Client: How does an antibody grip a surface where acidic and basic side chains crowd around a small nonpolar patch? My target is a LysR family transcriptional regulator from Roseobacteraceae.

Target sequence: MDITLIKTFIEVANTGSFVAARDRLFVTQSAISLRIQRLEGSLGHQLFTRSKAGAVLTAEGQQFEPYALSLLKVWEEARQKIQFLMAMSVRLASAHNIRSGRVWGFAGSMPYRSRCRN

Starting Fv: VH: EVQLQQSGAELVRAGSSVKMSCKASGYDGTRSRDNWVKQRPGQGLEWIGYILPVSGVAKYNEKFKGKTTLTVDKSSSTAYMQLRSLTSEDSAVYFCARRERDSIFDDTDYWGQGTTLTVSS VL: DISMTQGTSSLSARLGDRVTISCRASQDVLNFVNWYQQKPDGTVSLLIYYTNRLSSGVPSRFSGSGSGTDYSLTISTLEQEDIATYFCQQLYAGQWTFGGGTKLEIK

This is the structural model for those sequences.
């Protein structure tokens, strides 16, 4: 399971459009289609149907969506925690970094925001 | 900051149709779902459905299928809800609520002030 | 359909009391539960999202907890401005279902 498949699913679900998801993810149409096909193959069910109105979630796609969101939230939270730890190390090094001449205030890492479960 | 301005109160006859609006101003979220919610006097909140402003794809609560049509006008950032074949049970306050997901950690939720619909016999 | 049951439709408490409002889902909703405040003038606003995350600008006396089917909203120290009706909501699979609401009044 590649988290890119989950992100692609969420973008198509949120926009209702394979074209809009392609444009938002900056990839080719074949990449979007392949990612959705791989995810559907892994689950053994179709997640979208195509209609004049756009990409519509199937019953299975609707059932999968909350799990896809949960997976993505956990993944992004983990990435932010790792990035926060790295940013803290850089801030400590920058605060003591008289010898390297590095500039205080690397734009970037903020302290971790308290949006996680306690 | 997103603000949702709903159209004014409506007094309409039973059997007719009404179309109400919800105009968004401020940041234009591209991952939005524009939800509609009904509240009868002295009662709770009942979800009608949502529409995706990017694509116009709509999803309805089964109870409201056939009663409602959701549409959007992207050029004016306005969502619309039409109610048809009005009865006294349709007399309620109707809210629009835009749910945006700008990041995984921050779900943003904006509510309009509500539109009061009164259906007369 | 997923139903949300708030066991108490009306609750009276004194200023400064600790107040807890319960909500039960008919199935596991994977913590996709929000809490809303509706003021007497009809204004609806988000208090808590994803079970226990405070919406921007919401006082820290509000908190949420729960998992699976059982969820709650707690006001640690009740204030006059907290007179409102409180709704839980599930948004599992993007469909919304609200609890029946709990009207909170000051004794």
């Amino acid at each position: 399971m590649d988290i890119t498949l989950i992100k692609t699913f969420i973008e198509v679900a949120n926009t209702g459009s394979f074209v809009a998801a392609r444009d938002r993810l900056f990839v080719t149409q074949s990449a979007i289609s392949l990612r959705i096909q791989r995810l559907e193959g892994s689950l053994g069910h179709q997640l979208f149907t195509r209609s004049k109105a756009g990409a519509v979630l199937t019953a299975e796609g609707q059932q999968f969506e909350p799990y896809a969101l949960s997976l993505l939230k956990v993944w992004e939270e983990a990435r932010q925690k790792i990035q926060f730890l790295m940013a803290m190390s850089v801030r400590l090094a920058s605060a003591h970094n008289i010898r390297s001449g590095r500039v205080w205030g690397f734009a970037g890492s903020m302290p971790y925001r308290s949006r996680c479960r306690n | 900051e997103v603000q949702l301005q709903q159209s004014g109160a409506e007094l309409v006859r039973a059997g007719s149709s009404v179309k109400m609006s919800c105009k968004a101003s401020g940041y234009d979220g591209t991952r939005s779902r524009d939800n509609w919610v009904k509240q009868r006097p002295g009662q709770g909140l009942e979800w009608i459905g949502y529409i995706l402003p990017v694509s116009g794809v709509a999803k309805y609560n089964e109870k409201f299928k056939g009663k409602t049509t959701l549409t959007v006008d992207k050029s004016s950032s306005t969502a619309y809800m039409q109610l048809r074949s009005l009865t006294s049970e349709d007399s309620a306050v109707y809210f629009c609520a835009r749910r945006e997901r700008d990041s995984i950690f921050d779900d943003t939720d904006y509510w309009g002030q509500g539109t009061t619909l009164t259906v007369s016999s | 359909d997923i139903s949300m049951t708030q066991g108490t439709s009306s609750l009276s408490a004194r200023l400064g009391d600790r107040v807890t409002i319960s909500c039960r889902a008919s199935q596991d909703v994977l913590n996709f539960v929000n809490w809303y405040q509706q003021k007497p003038d009809g204004t609806v606003s988000l208090l808590i999202y994803y079970t226990n995350r405070l919406s921007s600008g919401v006082p820290s006396r509000f908190s949420g907890s729960g998992s699976g089917t059982d969820y709650s909203l707690t006001i640690s120290t009740l204030e006059q401005e907290d007179i409102a009706t409180y709704f839980c909501q599930q948004l599992y699979a993007g469909q919304w279902t609200f609890g029946g609401g709990t009207k909170l009044e000051i004794k």

Consultant: It has to cover the patch while accommodating the charges nearby. All the structures and outcomes here are computed predictions, judged at the interface, and none is measured. HC and LC mark the binder's heavy and light chains, and unprefixed residues are the target's. Numbering runs sequentially along each chain.

Client: Take HC R99N + HC F105Y + LC G94S. The arginine has no steady contact, the phenylalanine lies against E76 and E77, and the glycine grazes E65. Does this mutant improve binding?

Consultant: Yes, a predicted improvement, so all three edits carry forward. HC Y105 rests on K73, and HC R101 gains packing and a salt bridge with E65, although HC I104 loses its backbone hydrogen bond to K73. The new bridge may help, but no single edit can take the credit.

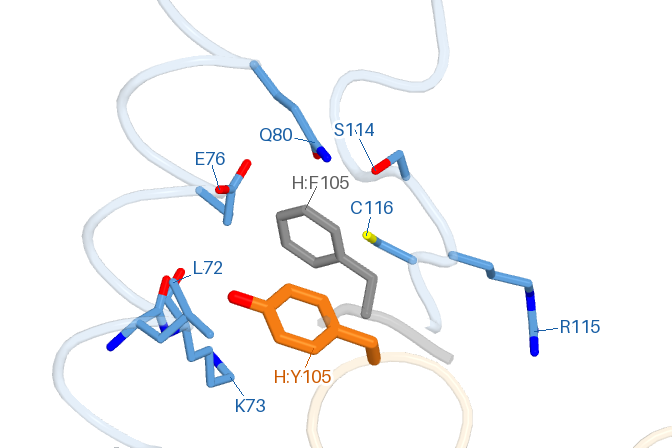
HC F105Y is shown near K73 and E76, with the old side chain gray, the new one orange and target residues blue. In every panel, a dashed line is a polar contact in that particular model; only those that persist from model to model count as bonds in the text.

Client: HC R101 now touches L69 as well as pairing with E65. What happens to binding with HC R101S?

Consultant: Predicted binding decreases sharply. Serine only brushes N14, the pose shifts, and HC K59 loses its hydrogen bond to Q62. Serine probably lacks the reach and charge to replace arginine.

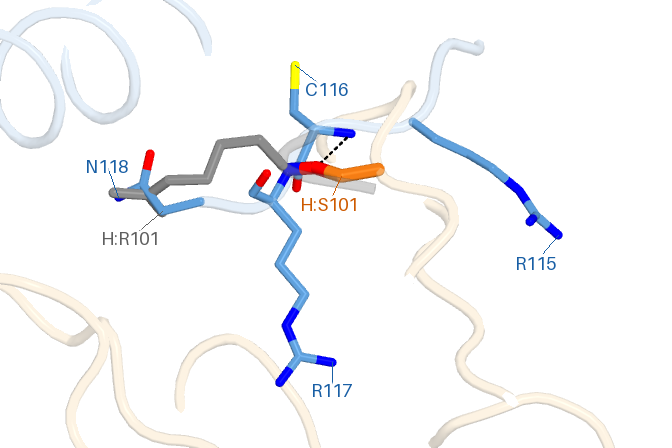
HC R101S is shown with R115 and R117, the old binder overlaid on the new pose.

Client: HC R31 forms a salt bridge with E11 and lies against N14 and the like-charged R24. Is HC R31A stronger or weaker than the best design so far?

Consultant: Neither, it is predicted to be about on par, and is not kept. Alanine retains only the N14 contact. Losing attraction to E11 may be offset by relieving repulsion from R24.

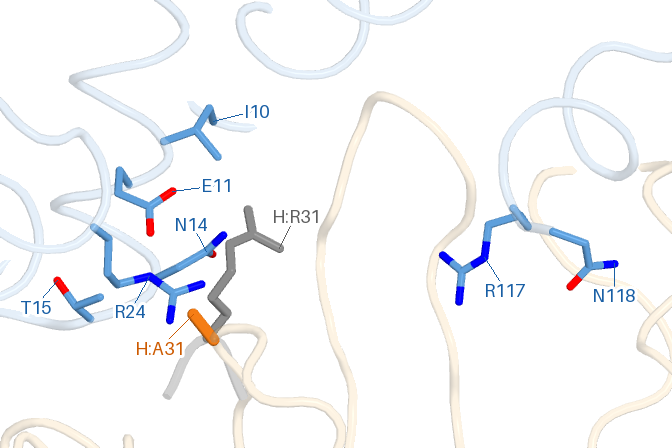
HC R31A appears with E11, N14 and R24.

Client: HC L52 rests on T15, while HC S55 hydrogen-bonds to the T15 backbone and touches G16. Does HC L52P + HC S55D strengthen the hold?

Consultant: No, modelled binding gets much weaker, and no reliable pose emerges. Proline may distort CDR-H2, or aspartate may sit badly against the target backbone.

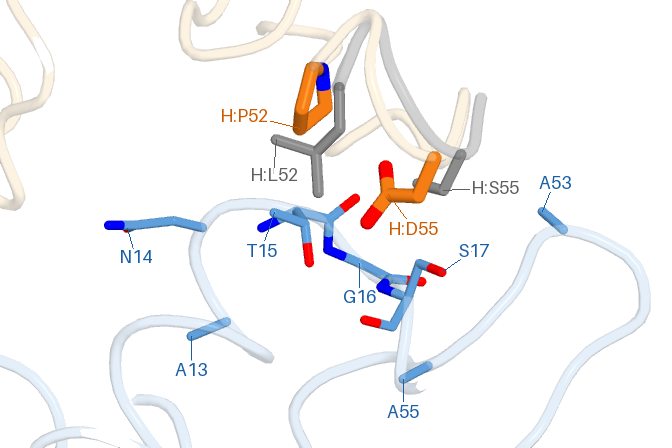
HC L52P + HC S55D is overlaid on the earlier pose beside T15 and G16.

Client: Assume HC E100R + LC R53L. The glutamate has no stable contact, and the arginine sits near the like-charged K73. Is binding predicted to drop?

Consultant: Yes, it is predicted to drop steeply, leaving the pose uncertain. Removing repulsion ought to help, so the contacts don't explain this. The charge reversal might disturb CDR-H3.

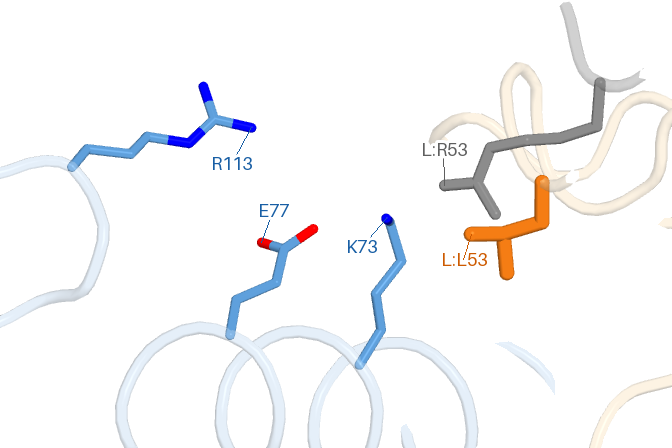
LC R53L appears with K73, E77 and R113.

Client: In HC D106E + LC R53Y, the old aspartate skims R115 and the arginine again neighbors K73. Is this an improvement?

Consultant: No, predicted binding is neither better nor worse, so neither edit stays. The glutamate just reaches R117 and the tyrosine E77, while HC D102 approaches the like-charged E11. One repulsion may simply replace another.

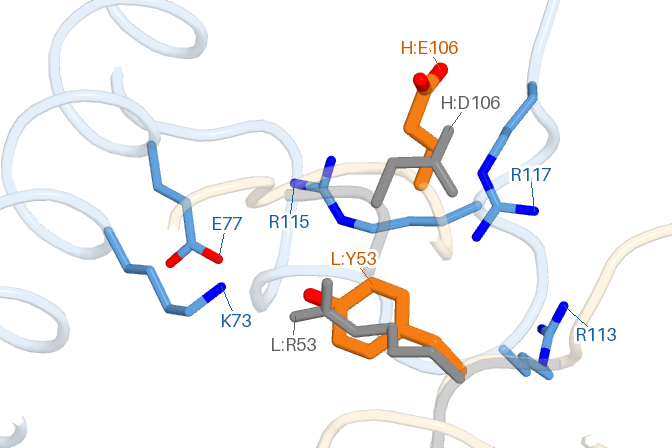
HC D106E + LC R53Y is shown with K73, E77, R115 and R117.

Client: Consider HC S55P + HC E100R + HC D102N. The serine holds T15 and G16, the glutamate lacks a steady partner, and the aspartate grazes I10, N14 and L69. What happens to binding?

Consultant: It decreases greatly in the prediction, with no dependable pose. Proline cannot donate serine's hydrogen bond, and HC E100R now appears in two poor mutants, but neither cause is isolated.

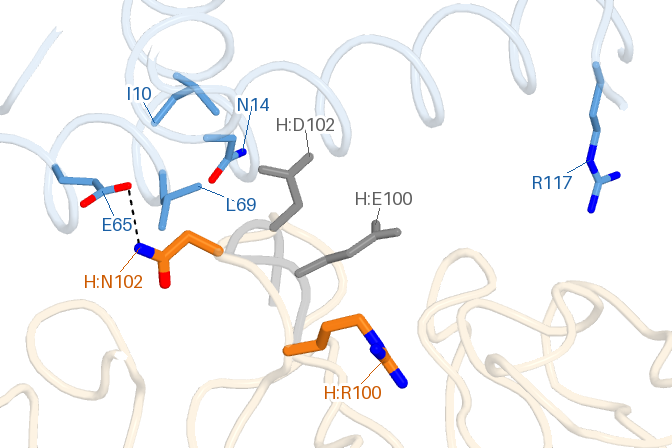
HC E100R + HC D102N appears with I10, N14, E65 and L69.

Client: LC S94 makes only glancing contact with Q62. Is LC S94I stronger or weaker than the best design so far?

Consultant: Far weaker, by prediction, and the binder cannot be placed confidently. So light a contact hardly explains that. Perhaps a branched, nonpolar side chain cannot fit where glycine and serine do.

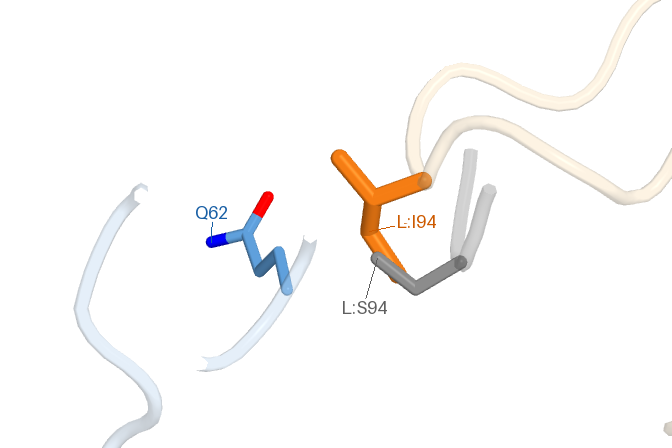
LC S94I is overlaid on the earlier pose near Q62.

Client: Take HC S55G + HC G56L + HC T108S. The serine meets T15 and G16, the glycine brushes A53, and the threonine has no lasting contact. Does this strengthen the hold?

Consultant: No, computed binding gets weaker. HC G55 bonds to T15 backbone to backbone but loses G16, and HC L56 still only grazes A53. Packing also disappears between HC V57 and A53, and between HC R101 and E65. CDR-H2 may sit less snugly.

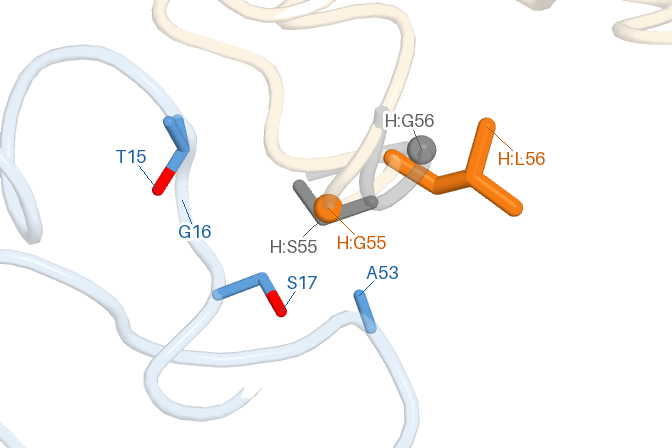
HC S55G + HC G56L is shown with T15, G16 and A53.

Client: Assume HC V57L + LC L30Y. The valine nestles against A53, G54 and V56, and the leucine against P66 and Y67. Should binding drop?

Consultant: Yes, a large drop is predicted. The pose shifts, HC L57 loses G54, and LC Y30 merely skims Y67. HC R101 also loses E65, and LC F32 trades L69 for S70. Either larger side chain could be displacing the binder.

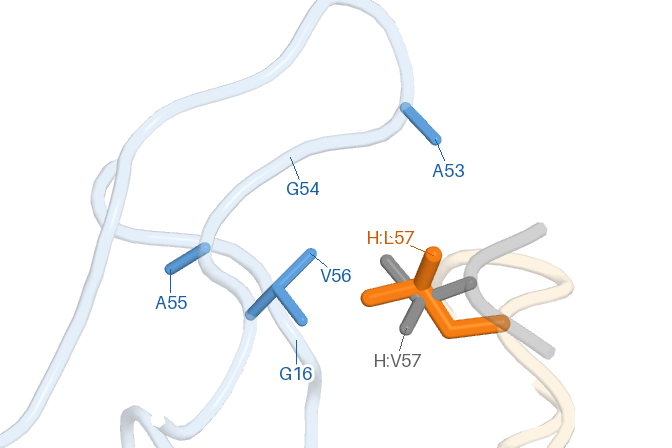
HC V57L appears with A53, G54 and V56.

Client: LC F32 covers P66 and L69. Does LC F32E represent an improvement?

Consultant: No, a severe predicted regression, without a trustworthy pose. The likely cost is putting a carboxylate, which prefers water, against nonpolar side chains that suit an aromatic ring.

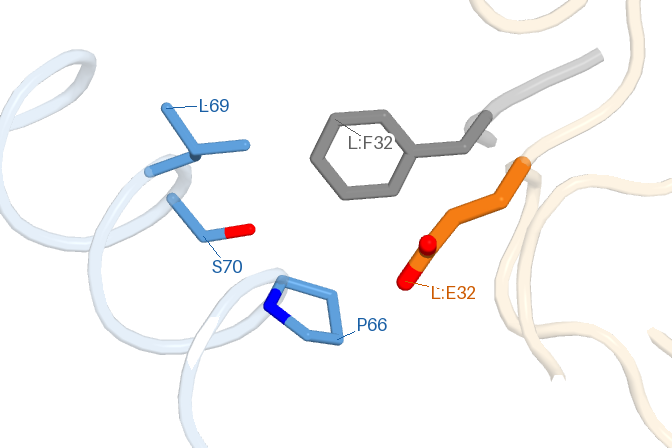
LC F32E is overlaid on the earlier pose beside P66, L69 and S70.

Client: HC R33 forms a salt bridge with E65, HC G56 grazes A53, and LC Y92 lies on P66 and Y67. What happens with HC R33L + HC G56W + LC Y92T?

Consultant: Modelled binding decreases heavily, and the pose is unresolved. Losing the charge pair, crowding the loop or removing the ring could each contribute.

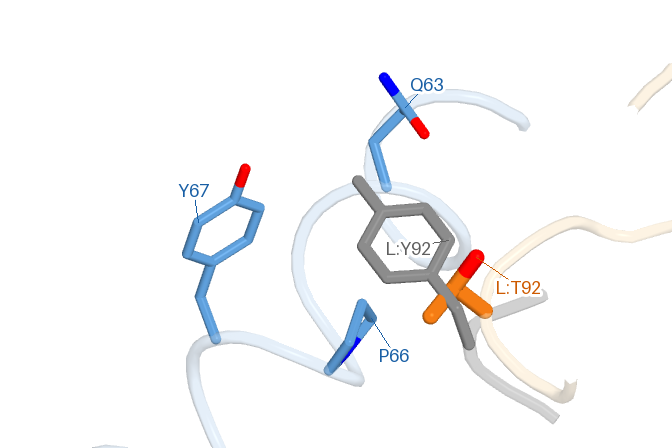
LC Y92T is overlaid on the earlier pose near Q63, P66 and Y67.

Client: HC S55L alone replaces the serine that bonds to the T15 backbone and touches G16. Stronger or weaker?

Consultant: Much weaker in the prediction, with no convincing placement. Leucine adds bulk and removes the hydroxyl. That suggests a tight spot suited to a small hydrogen-bond donor, consistent with the other mutants here.

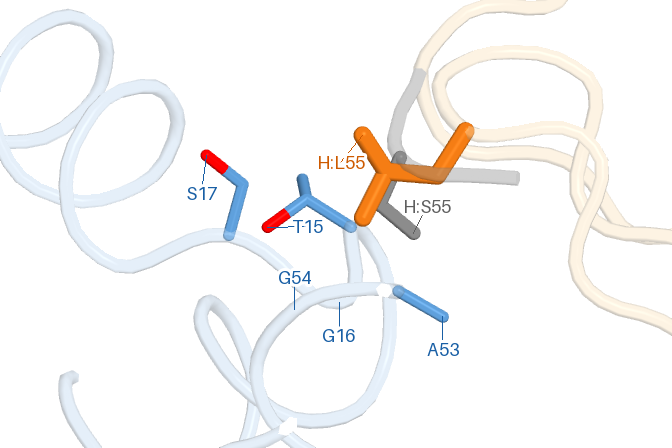
HC S55L appears with T15, G16 and S17.

Client: LC Y92 contacts P66 and Y67, while LC A93 currently has no steady partner. Does LC Y92F + LC A93Y strengthen the hold?

Consultant: Yes, it strengthens predicted binding, and both edits carry forward. LC F92 keeps both contacts, and LC Y93 settles against Q63 and P66. The pose shifts, costing HC R101 its packing with E65 and bringing HC D102 near E11. The added ring plausibly outweighs those costs, though the edits are not separated.

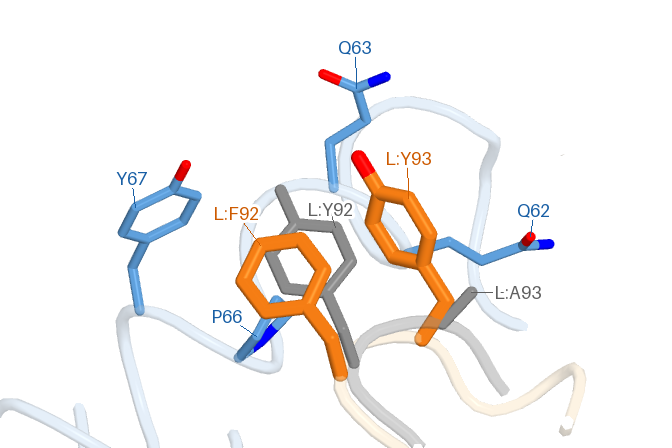
LC Y92F + LC A93Y is shown with Q62, Q63, P66 and Y67.

Client: Assume HC S103Y, where the serine lightly touches L69 and K73. Is binding predicted to drop?

Consultant: No, it is predicted to rise, and the edit stays. Tyrosine lies against K7, L72, K73 and E76. In the shifted pose, HC D102 leaves E11 and gains a backbone hydrogen bond to K73, while HC R101 loses its salt bridge. The ring probably gains by covering leucine and the hydrocarbon stems of the charged residues.

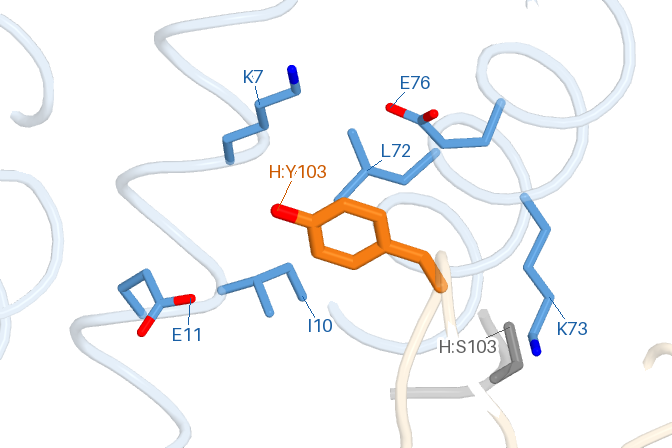
HC S103Y is shown with K7, L72, K73 and E76, the old binder overlaid on the new pose.

Client: Which design is best overall?

Consultant: The one with HC R99N + HC S103Y + HC F105Y + LC Y92F + LC A93Y + LC G94S. It is predicted to bind far better than the start, with a confidently modelled interface.

Its sequence: VH: EVQLQQSGAELVRAGSSVKMSCKASGYDGTRSRDNWVKQRPGQGLEWIGYILPVSGVAKYNEKFKGKTTLTVDKSSSTAYMQLRSLTSEDSAVYFCARNERDYIYDDTDYWGQGTTLTVSS VL: DISMTQGTSSLSARLGDRVTISCRASQDVLNFVNWYQQKPDGTVSLLIYYTNRLSSGVPSRFSGSGSGTDYSLTISTLEQEDIATYFCQQLFYSQWTFGGGTKLEIK

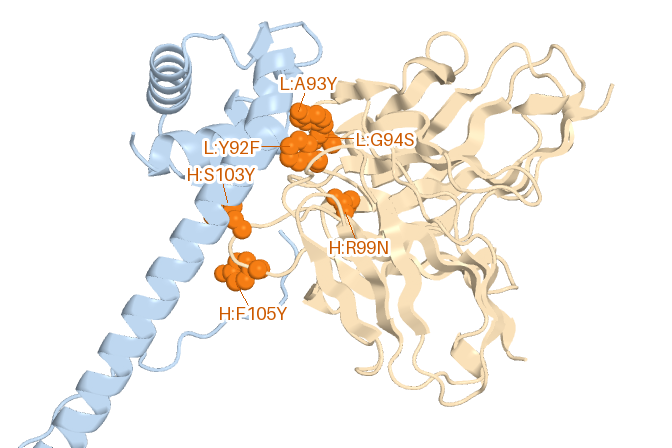
The whole final complex shows the target in pale blue and the binder in pale orange, with changed side chains as orange spheres.

Client: So what does this target want from a binder?

Consultant: The predictions favor aromatic rings along its helical surface: LC F32 on P66 and L69, LC F92 and LC Y93 around P66, and HC Y103 among K7, L72, K73 and E76. They favor small polar side chains at HC S55, against the T15 backbone, and LC S94, which ends up hydrogen-bonded to E65.

HC R33 supplies a positive partner for E65, though its contribution is never isolated. HC R101 is favored over serine, perhaps partly for reaching L69, since its salt bridge is absent from the best design. The bridge from HC R31 to E11 appears dispensable.

The predictions argue against a negative charge at LC 32, bulky aliphatic side chains at HC 55 or LC 94, and shortening HC 101. Less certainly, because those edits come in combinations, they disfavor prolines or extra bulk in CDR-H2, tyrosine at LC 30 and arginine at HC 100.